Lecture notes: a helical minibinder on the flagellar protein FlhE

The surface covered here is a largely nonpolar face of strands and loops, broken up by arginines and by exposed backbone. The target is the flagellar protein FlhE from Aeromonadaceae, and the binder is a 75-residue helical minibinder.

Target sequence: MRGWLLLLTLFPVAEIRAAAGSWIVNAPAMQVAVPGRQYLSAELAVPESVTLADRRLVSLSWRYQVPPGRRLQAWLCQGVFCMVLPGERGSRQTGLPTDVSRPWQFRFELPPGERQAVRVQGLQLIVNYL

Starting binder sequence: MSPYEVMKNQIEFNEEPMEELVEILEEEGTEKGEEFIEAYEKLKEVAESGEFDEEDEEIYDKLMDLFAEFYDLLQ

The predicted pose of the binder on its target:
Amino acid sequence: MRGWLLLLTLFPVAEIRAAAGSWIVNAPAMQVAVPGRQYLSAELAVPESVTLADRRLVSLSWRYQVPPGRRLQAWLCQGVFCMVLPGERGSRQTGLPTDVSRPWQFRFELPPGERQAVRVQGLQLIVNYL
Amino acid sequence: MSPYEVMKNQIEFNEEPMEELVEILEEEGTEKGEEFIEAYEKLKEVAESGEFDEEDEEIYDKLMDLFAEFYDLLQ
């Protein structure tokens, strides 16, 4: 009759890819005070609990917070690779280095013409990997 | 920030490493290296002119992928 139909449809898809994962890291708040000076956050390094063998960076998400009405120029850097952050939060899936093991840092600068210091806090990075 | 402002900021902020990559990649002469140089030089022109369109957005995405691939050469 139709016994083979169940065998084709009921096997679970054991598509266990290399275990996808993520890690979350935060950096301390900082003051961005001197016009024209770039300020580096503490390093956002992979936690020791994460096994990195043969892992590839797939996407990242960032967050930082400035006081209401204030603005910063911001970048997220892995060594000399830097990407501009268009806002206080977001994510990227393309144009990223694939090496998940290297630490990241935020870089900040006061906007052109701004002379008042800005306190930035809530610095967070989420890295997704395969 | 607008897509133009993002691209312009990216080019200006990363000028030094991108110029160094141009020198290295010119010497290597690979097809991907030539693609990097062409995209970078085109977007420098666009950053100055301000005439940024959808085709230039695609060039920007290509530049960033290649930058992410090649930045280890700056070690």

On the target, Trp75, Phe81, Met83 and Val84 supply much of the nonpolar strand surface, Pro86 and Pro97 sit in flanking loops, and Arg102 and Arg107 add positive charge. The binder meets this face with its first and third helices and the loops at its two ends. Everything below, structures and rankings alike, is the output of a prediction model, and no experiment has tested it. Each candidate is compared with the best design so far, called the parent.

Entry: proline 17 to alanine with aspartate 72 to arginine, binder against the target: a predicted improvement on the parent. In the starting design Pro17, in helix 1, only grazes the target's Val80, while Asp72, in helix 3, forms a salt bridge with the target's Arg102. Afterwards neither Ala17 nor Arg72 holds a lasting contact. The contacts therefore do not explain the gain, and the two substitutions cannot be separated. Both are carried forward.

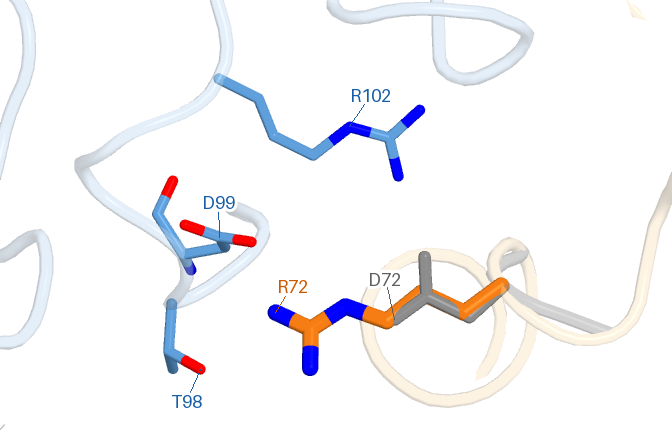
Close-up of aspartate 72 to arginine, with the old side chain in gray, the new one in orange and the target's Thr98, Asp99 and Arg102 in blue. Only one of the repeated predictions is pictured each time, with dashes for its possible hydrogen bonds; the description keeps to bonds found in a majority of the models.

Consider asparagine 9 to methionine, which is predicted to leave binding about where it was. In the parent, helix 1 residue Asn9 hydrogen-bonds to the target's Trp75 and packs against Trp75 and Val84. Met9 gives up the hydrogen bond but touches Gln73 as well as those two. Perhaps the added nonpolar contact offsets the lost polar one. The parent keeps Asn9.

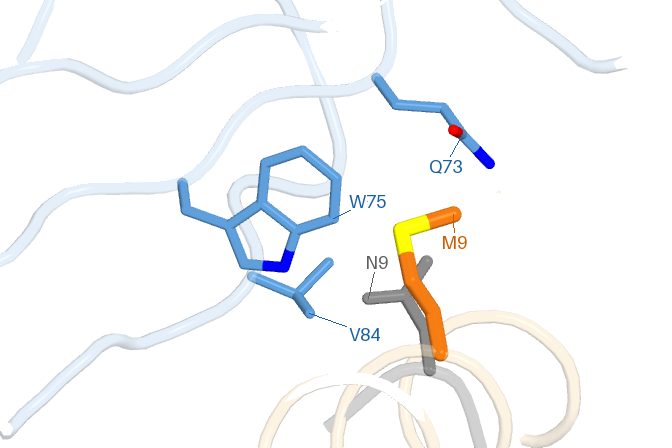
Close-up of asparagine 9 to methionine, with the target's Gln73, Trp75 and Val84.

Mutant methionine 1 to tryptophan, asparagine 9 to methionine and phenylalanine 13 to histidine: predicted target binding is enhanced. In the N-terminal loop, Met1 rests on the target's Val84 and Pro86. Trp1 reaches Arg71, Leu72, Gln73, Pro86 and Pro111, its side chain hydrogen-bonds to the backbone of Leu72, and its backbone pairs with that of Pro86. In helix 1, Phe13 packs on Gln38, Trp75 and Cys82; His13 hydrogen-bonds to Gln38 and packs on Trp75, Cys82 and Arg107. Since Met9 alone made little difference on this same parent, the gain probably depends on Trp1, His13 or the combination. All three substitutions are carried forward.

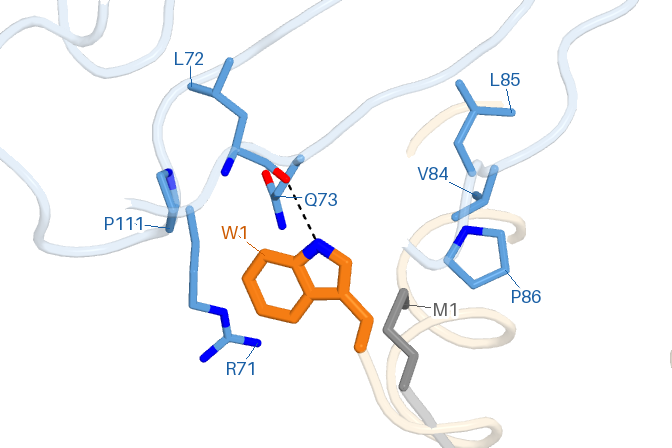
Close-up of methionine 1 to tryptophan, with the target's Arg71, Leu72, Gln73, Val84, Leu85, Pro86 and Pro111.

Entry note: the variant with methionine 9 to alanine, asparagine 14 to lysine and alanine 68 to leucine is predicted to bind the target far less tightly than the parent. Before the change, Met9 covers Gln73, Trp75 and Val84, the Asn14 side chain hydrogen-bonds to the backbone of Cys82, and Ala68, in helix 3, nestles against Phe81, Gly95, Leu96 and Pro97. The model finds no placement it trusts for the variant, so its new contacts cannot be read. Alanine's smaller side chain may leave Trp75 less well covered, but the three effects are not separated. The parent stands.

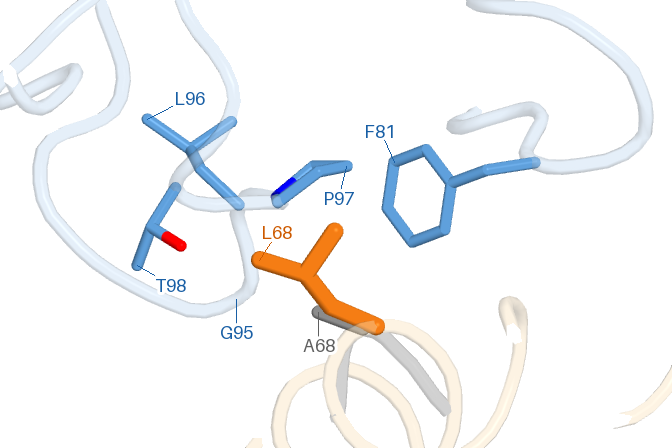
Close-up of alanine 68 to leucine, the variant laid onto the earlier design's pose, with the target's Phe81, Gly95, Leu96, Pro97 and Thr98.

Predicted binding to the target under methionine 9 to phenylalanine is badly impaired. This is a single substitution, so the large loss belongs to it. Met9 had packed on Gln73, Trp75 and Val84; with Phe9 the model offers no reliable pose. A plausible reason is that the stiff aromatic ring fits less easily than methionine's flexible chain. Met9 stays.

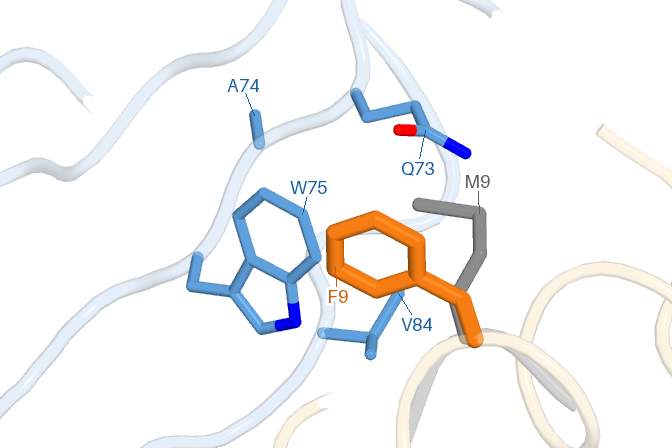
Close-up of methionine 9 to phenylalanine, the variant laid onto the earlier design's pose, with the target's Gln73, Ala74, Trp75 and Val84.

With methionine 9 to phenylalanine, tyrosine 71 to histidine and leucine 74 to isoleucine in place, the binder is predicted to underperform the parent by a wide margin. Phe9 now has a readable pose and touches the same three target residues as Met9. In helix 3, Tyr71 hydrogen-bonds to Gln78 and Arg102 and packs on Val80, Phe81 and Pro97; His71 keeps the packing but loses both hydrogen bonds. Ile74, in the C-terminal loop, still meets Val80 as Leu74 did. Trp1 also loses its contacts with Arg71 and Leu72. Phe9 was costly by itself, so it may account for much of this, and the share of the other two is unknown. None is kept.

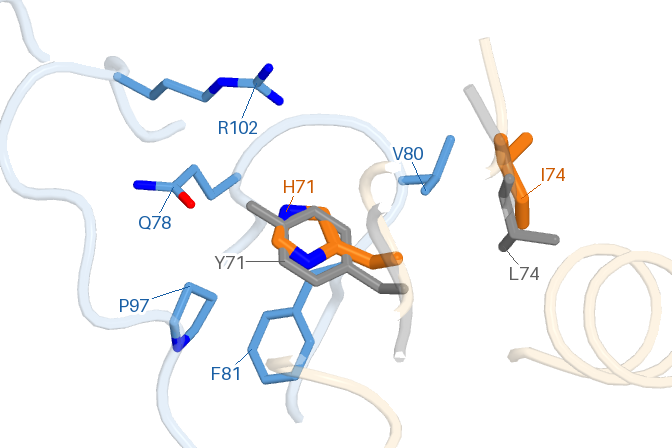
Close-up of tyrosine 71 to histidine and leucine 74 to isoleucine, with the target's Gln78, Val80, Phe81, Pro97 and Arg102.

Entry: glutamine 10 to tyrosine with tyrosine 71 to tryptophan, binder against the target: a large predicted regression from the parent. The Gln10 side chain, in helix 1, hydrogen-bonds to the backbone of Cys82 and Val84 and packs on Val84; Tyr10 retains only the packing. Trp71 stays on Val80 and Phe81 but loses Pro97 and the hydrogen bonds to Gln78 and Arg102. Met64, in helix 3, also leaves Phe81 and Met83 for Arg92. The lost polar contacts may matter, though the pair does not show which change costs more. The parent is unchanged.

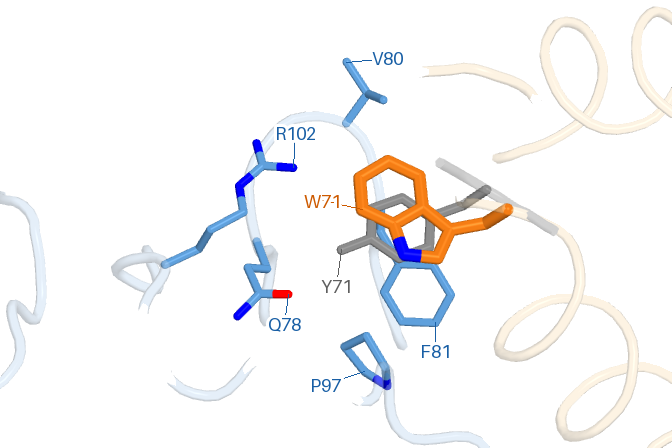
Close-up of tyrosine 71 to tryptophan, with the target's Gln78, Val80, Phe81, Pro97 and Arg102.

Consider valine 6 to isoleucine, which is predicted to worsen binding. Val6, in helix 1, packs on the target's Val84 and Pro86, and Ile6 touches the same two. The only contact lost is elsewhere, between Met64 and Met83. Isoleucine is slightly larger, so mild crowding is possible, but the contacts say little. Val6 stays.

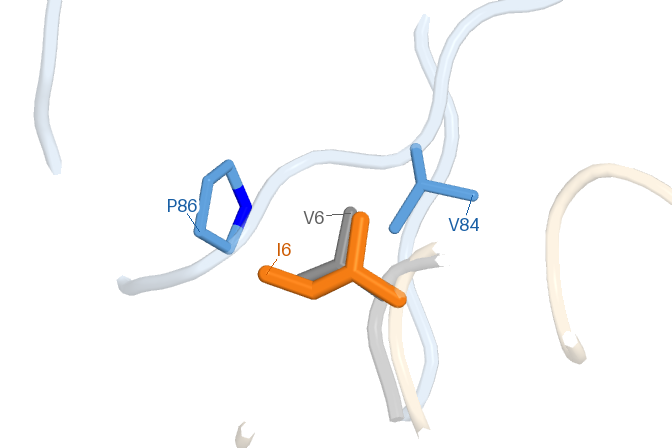
Close-up of valine 6 to isoleucine, with the target's Val84 and Pro86.

Mutant histidine 13 to lysine, asparagine 14 to threonine and phenylalanine 67 to tyrosine: predicted target binding is greatly diminished. In the parent, His13 hydrogen-bonds to Gln38 and packs on Trp75, Cys82 and Arg107, the Asn14 side chain bonds to the backbone of Cys82, and Phe67, in helix 3, lies against Phe81. No dependable pose emerges for the variant. Lysine's positive charge may be unwelcome near Arg107, but no single change can be blamed. All three are dropped.

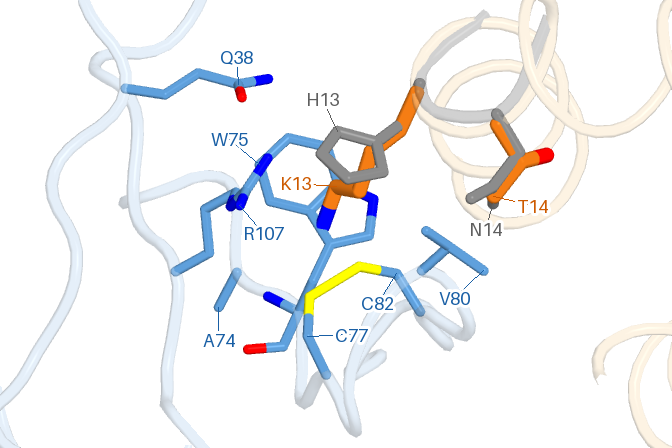
Close-up of histidine 13 to lysine and asparagine 14 to threonine, the variant laid onto the earlier design's pose, with the target's Gln38, Ala74, Trp75, Cys77, Val80, Cys82 and Arg107.

Entry note: the glutamine 10 to histidine variant of this binder is predicted to bind the target more tightly than the parent. Gln10's two hydrogen bonds to the backbone of Cys82 and Val84 disappear, and His10 makes only marginal contact with those residues. Nearby, the backbone of His13 and the side chain of Asn14 each gain a hydrogen bond to Arg107, while His13 lets go of Gln38 and Cys82. This rearrangement may help, but the contacts do not settle why. His10 is carried forward.

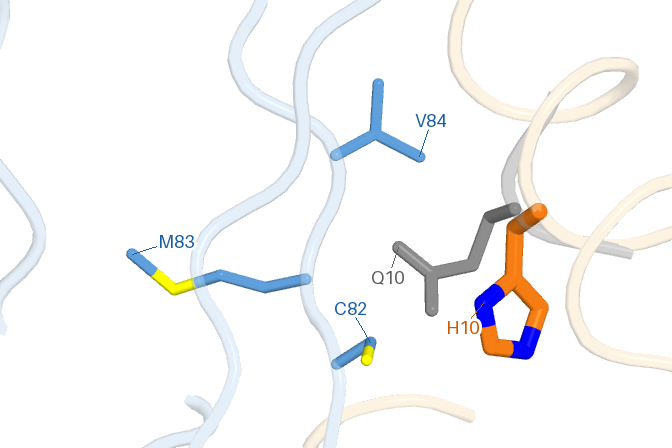
Close-up of glutamine 10 to histidine, with the target's Cys82, Met83 and Val84.

Predicted binding to the target under phenylalanine 67 to leucine with tyrosine 71 to glutamate is severely impaired. Leu67 still packs on Phe81, as Phe67 did. Tyr71 now hydrogen-bonds to Gln78 and packs on Phe81 and Pro97; Glu71 keeps the packing without the hydrogen bond. A charged side chain is probably a poor partner for Phe81 and Pro97, though Leu67 may share the blame. Neither is kept.

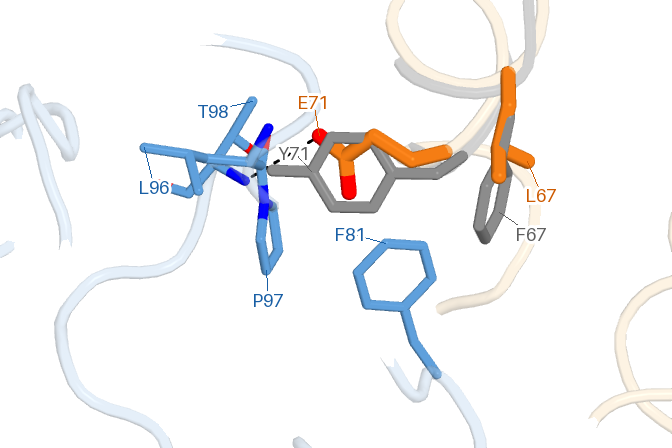
Close-up of tyrosine 71 to glutamate and phenylalanine 67 to leucine, the old binder laid onto the new pose, with the target's Phe81, Leu96, Pro97 and Thr98.

With asparagine 14 to proline, methionine 64 to arginine and leucine 74 to isoleucine in place, the binder is predicted to fall far short of the parent. Asn14 had hydrogen-bonded to Arg107, Met64 had packed on Phe81 and Met83, and Leu74 on Val80. The variant yields no pose worth reading. Arginine would bring charge to the nonpolar spot Met64 fills, a likely handicap, but the three changes remain entangled. The parent stands.

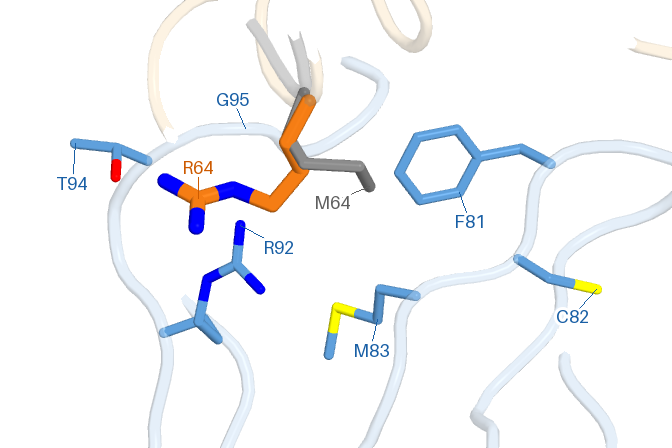
Close-up of methionine 64 to arginine, the variant laid onto the earlier design's pose, with the target's Phe81, Cys82, Met83, Arg92, Thr94 and Gly95.

Entry: glutamate 5 to glycine with methionine 64 to glutamate, binder against the target: a large predicted regression from the parent. Glu5, in helix 1, comes only marginally near Arg71, whereas Met64 packs on Phe81 and Met83. The model is not confident where the variant sits. Placing a negative charge against two nonpolar residues is a likely part of the problem, with Gly5's share unknown. Both are dropped.

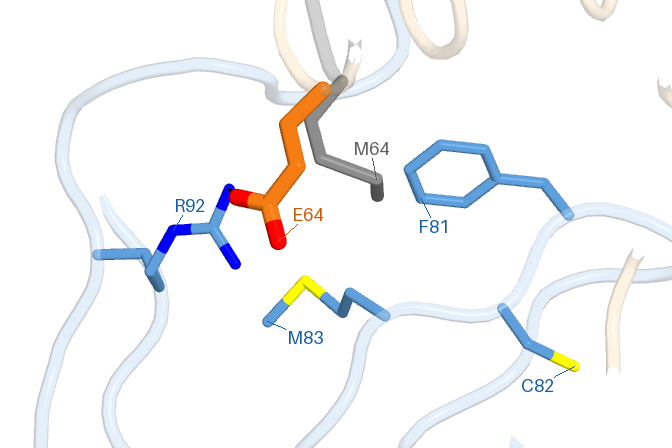
Close-up of methionine 64 to glutamate, with the target's Phe81, Cys82, Met83 and Arg92.

Consider tryptophan 1 to tyrosine with histidine 13 to valine, which is predicted to worsen binding sharply. Trp1 spans Arg71, Leu72, Gln73, Pro86 and Pro111 and hydrogen-bonds to the backbone of Leu72 and Pro86; His13 packs on Trp75 and uses its backbone to bond to Arg107. The variant's pose is too uncertain to show what survives. Tyrosine is smaller than tryptophan and may cover less, but Val13 changes too. The parent keeps Trp1 and His13.

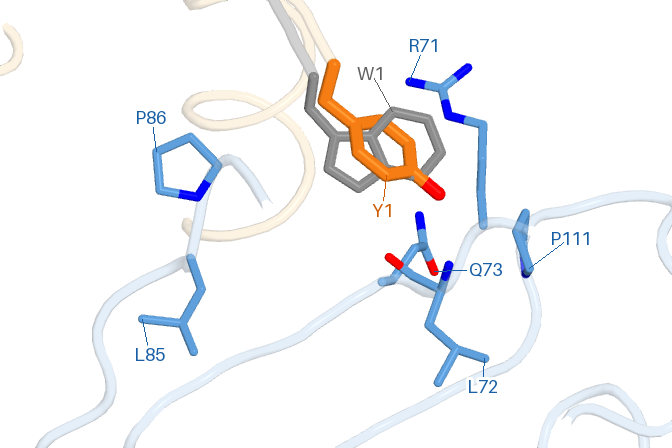
Close-up of tryptophan 1 to tyrosine, the variant laid onto the earlier design's pose, with the target's Arg71, Leu72, Gln73, Leu85, Pro86 and Pro111.

Mutant histidine 10 to methionine with alanine 68 to leucine: predicted target binding is greatly diminished. Met10 packs on Val84, which His10 merely grazed, and Leu68 touches the same four residues as Ala68: Phe81, Gly95, Leu96 and Pro97. Elsewhere, His13 and Asn14 lose their hydrogen bonds to Arg107, and Met64 loses Met83. Those losses may outweigh the added packing, but the pair is not separated. Neither is kept.

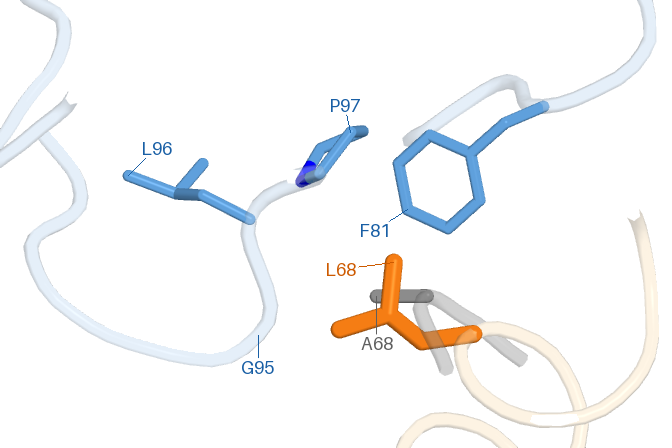
Close-up of alanine 68 to leucine, with the target's Phe81, Gly95, Leu96 and Pro97.

Entry note: the variant with glutamate 5 to isoleucine and phenylalanine 67 to glutamine is predicted to bind the target far less tightly than the parent. Ile5 has no lasting contact. Gln67 still packs on Phe81, but Met64 leaves that residue, and both hydrogen bonds to Arg107 vanish. Polar glutamine is probably a weaker partner for Phe81 than an aromatic ring, though Ile5 may contribute. Both are dropped.

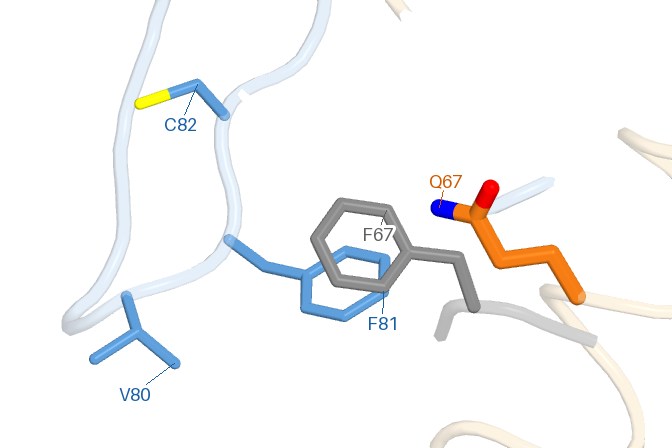
Close-up of phenylalanine 67 to glutamine, with the target's Val80, Phe81 and Cys82.

Predicted binding to the target under methionine 9 to tryptophan is badly impaired. Again the substitution stands alone. Met9 packs on Gln73, Trp75 and Val84; for Trp9 the model gives no convincing pose. Tryptophan's bulk may be too much for this position. Met9 stays.

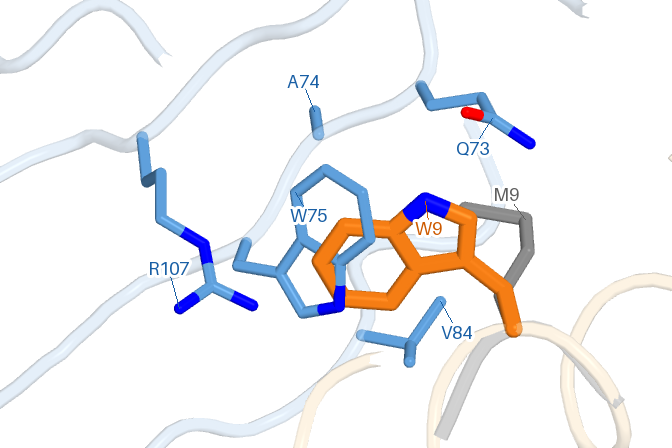
Close-up of methionine 9 to tryptophan, the variant laid onto the earlier design's pose, with the target's Gln73, Ala74, Trp75, Val84 and Arg107.

The overall best is therefore the parent that gained His10, which also carries Trp1, Met9, His13, Ala17 and Arg72. It is predicted to be far better than the starting design, with a confidently modelled interface.

Final binder sequence: WSPYEVMKMHIEHNEEAMEELVEILEEEGTEKGEEFIEAYEKLKEVAESGEFDEEDEEIYDKLMDLFAEFYRLLQ

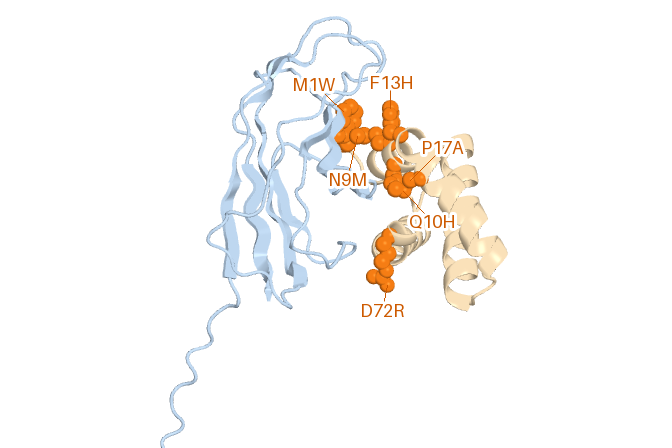
The whole final complex, with the target in pale blue, the binder in pale orange, and side chains that differ from the start as orange spheres.

What does this target want from a binder? The predictions favor a broad aromatic residue at position 1, where tryptophan spans Arg71 to Pro111. Position 9 favors flexible, medium-sized methionine over Gln73, Trp75 and Val84; phenylalanine and tryptophan each fail there alone, so large aromatics are best avoided. Valine suits position 6 better than isoleucine. Histidine is favored at position 10, though its contacts do not explain why.

Other positions were tested only in company, so their lessons are weaker. Around Phe81, the predictions favor keeping Met64, Phe67, compact Ala68 and Tyr71, and avoiding charge at 64 and 71. His13 and Asn14 are worth keeping beside Arg107, as is Leu74 against Val80. Asp65, whose side chain hydrogen-bonds to the backbone of Gly95, was never varied. Finally, the salt bridge from position 72 to Arg102 appears dispensable, and matching contacts do not guarantee matching predicted binding.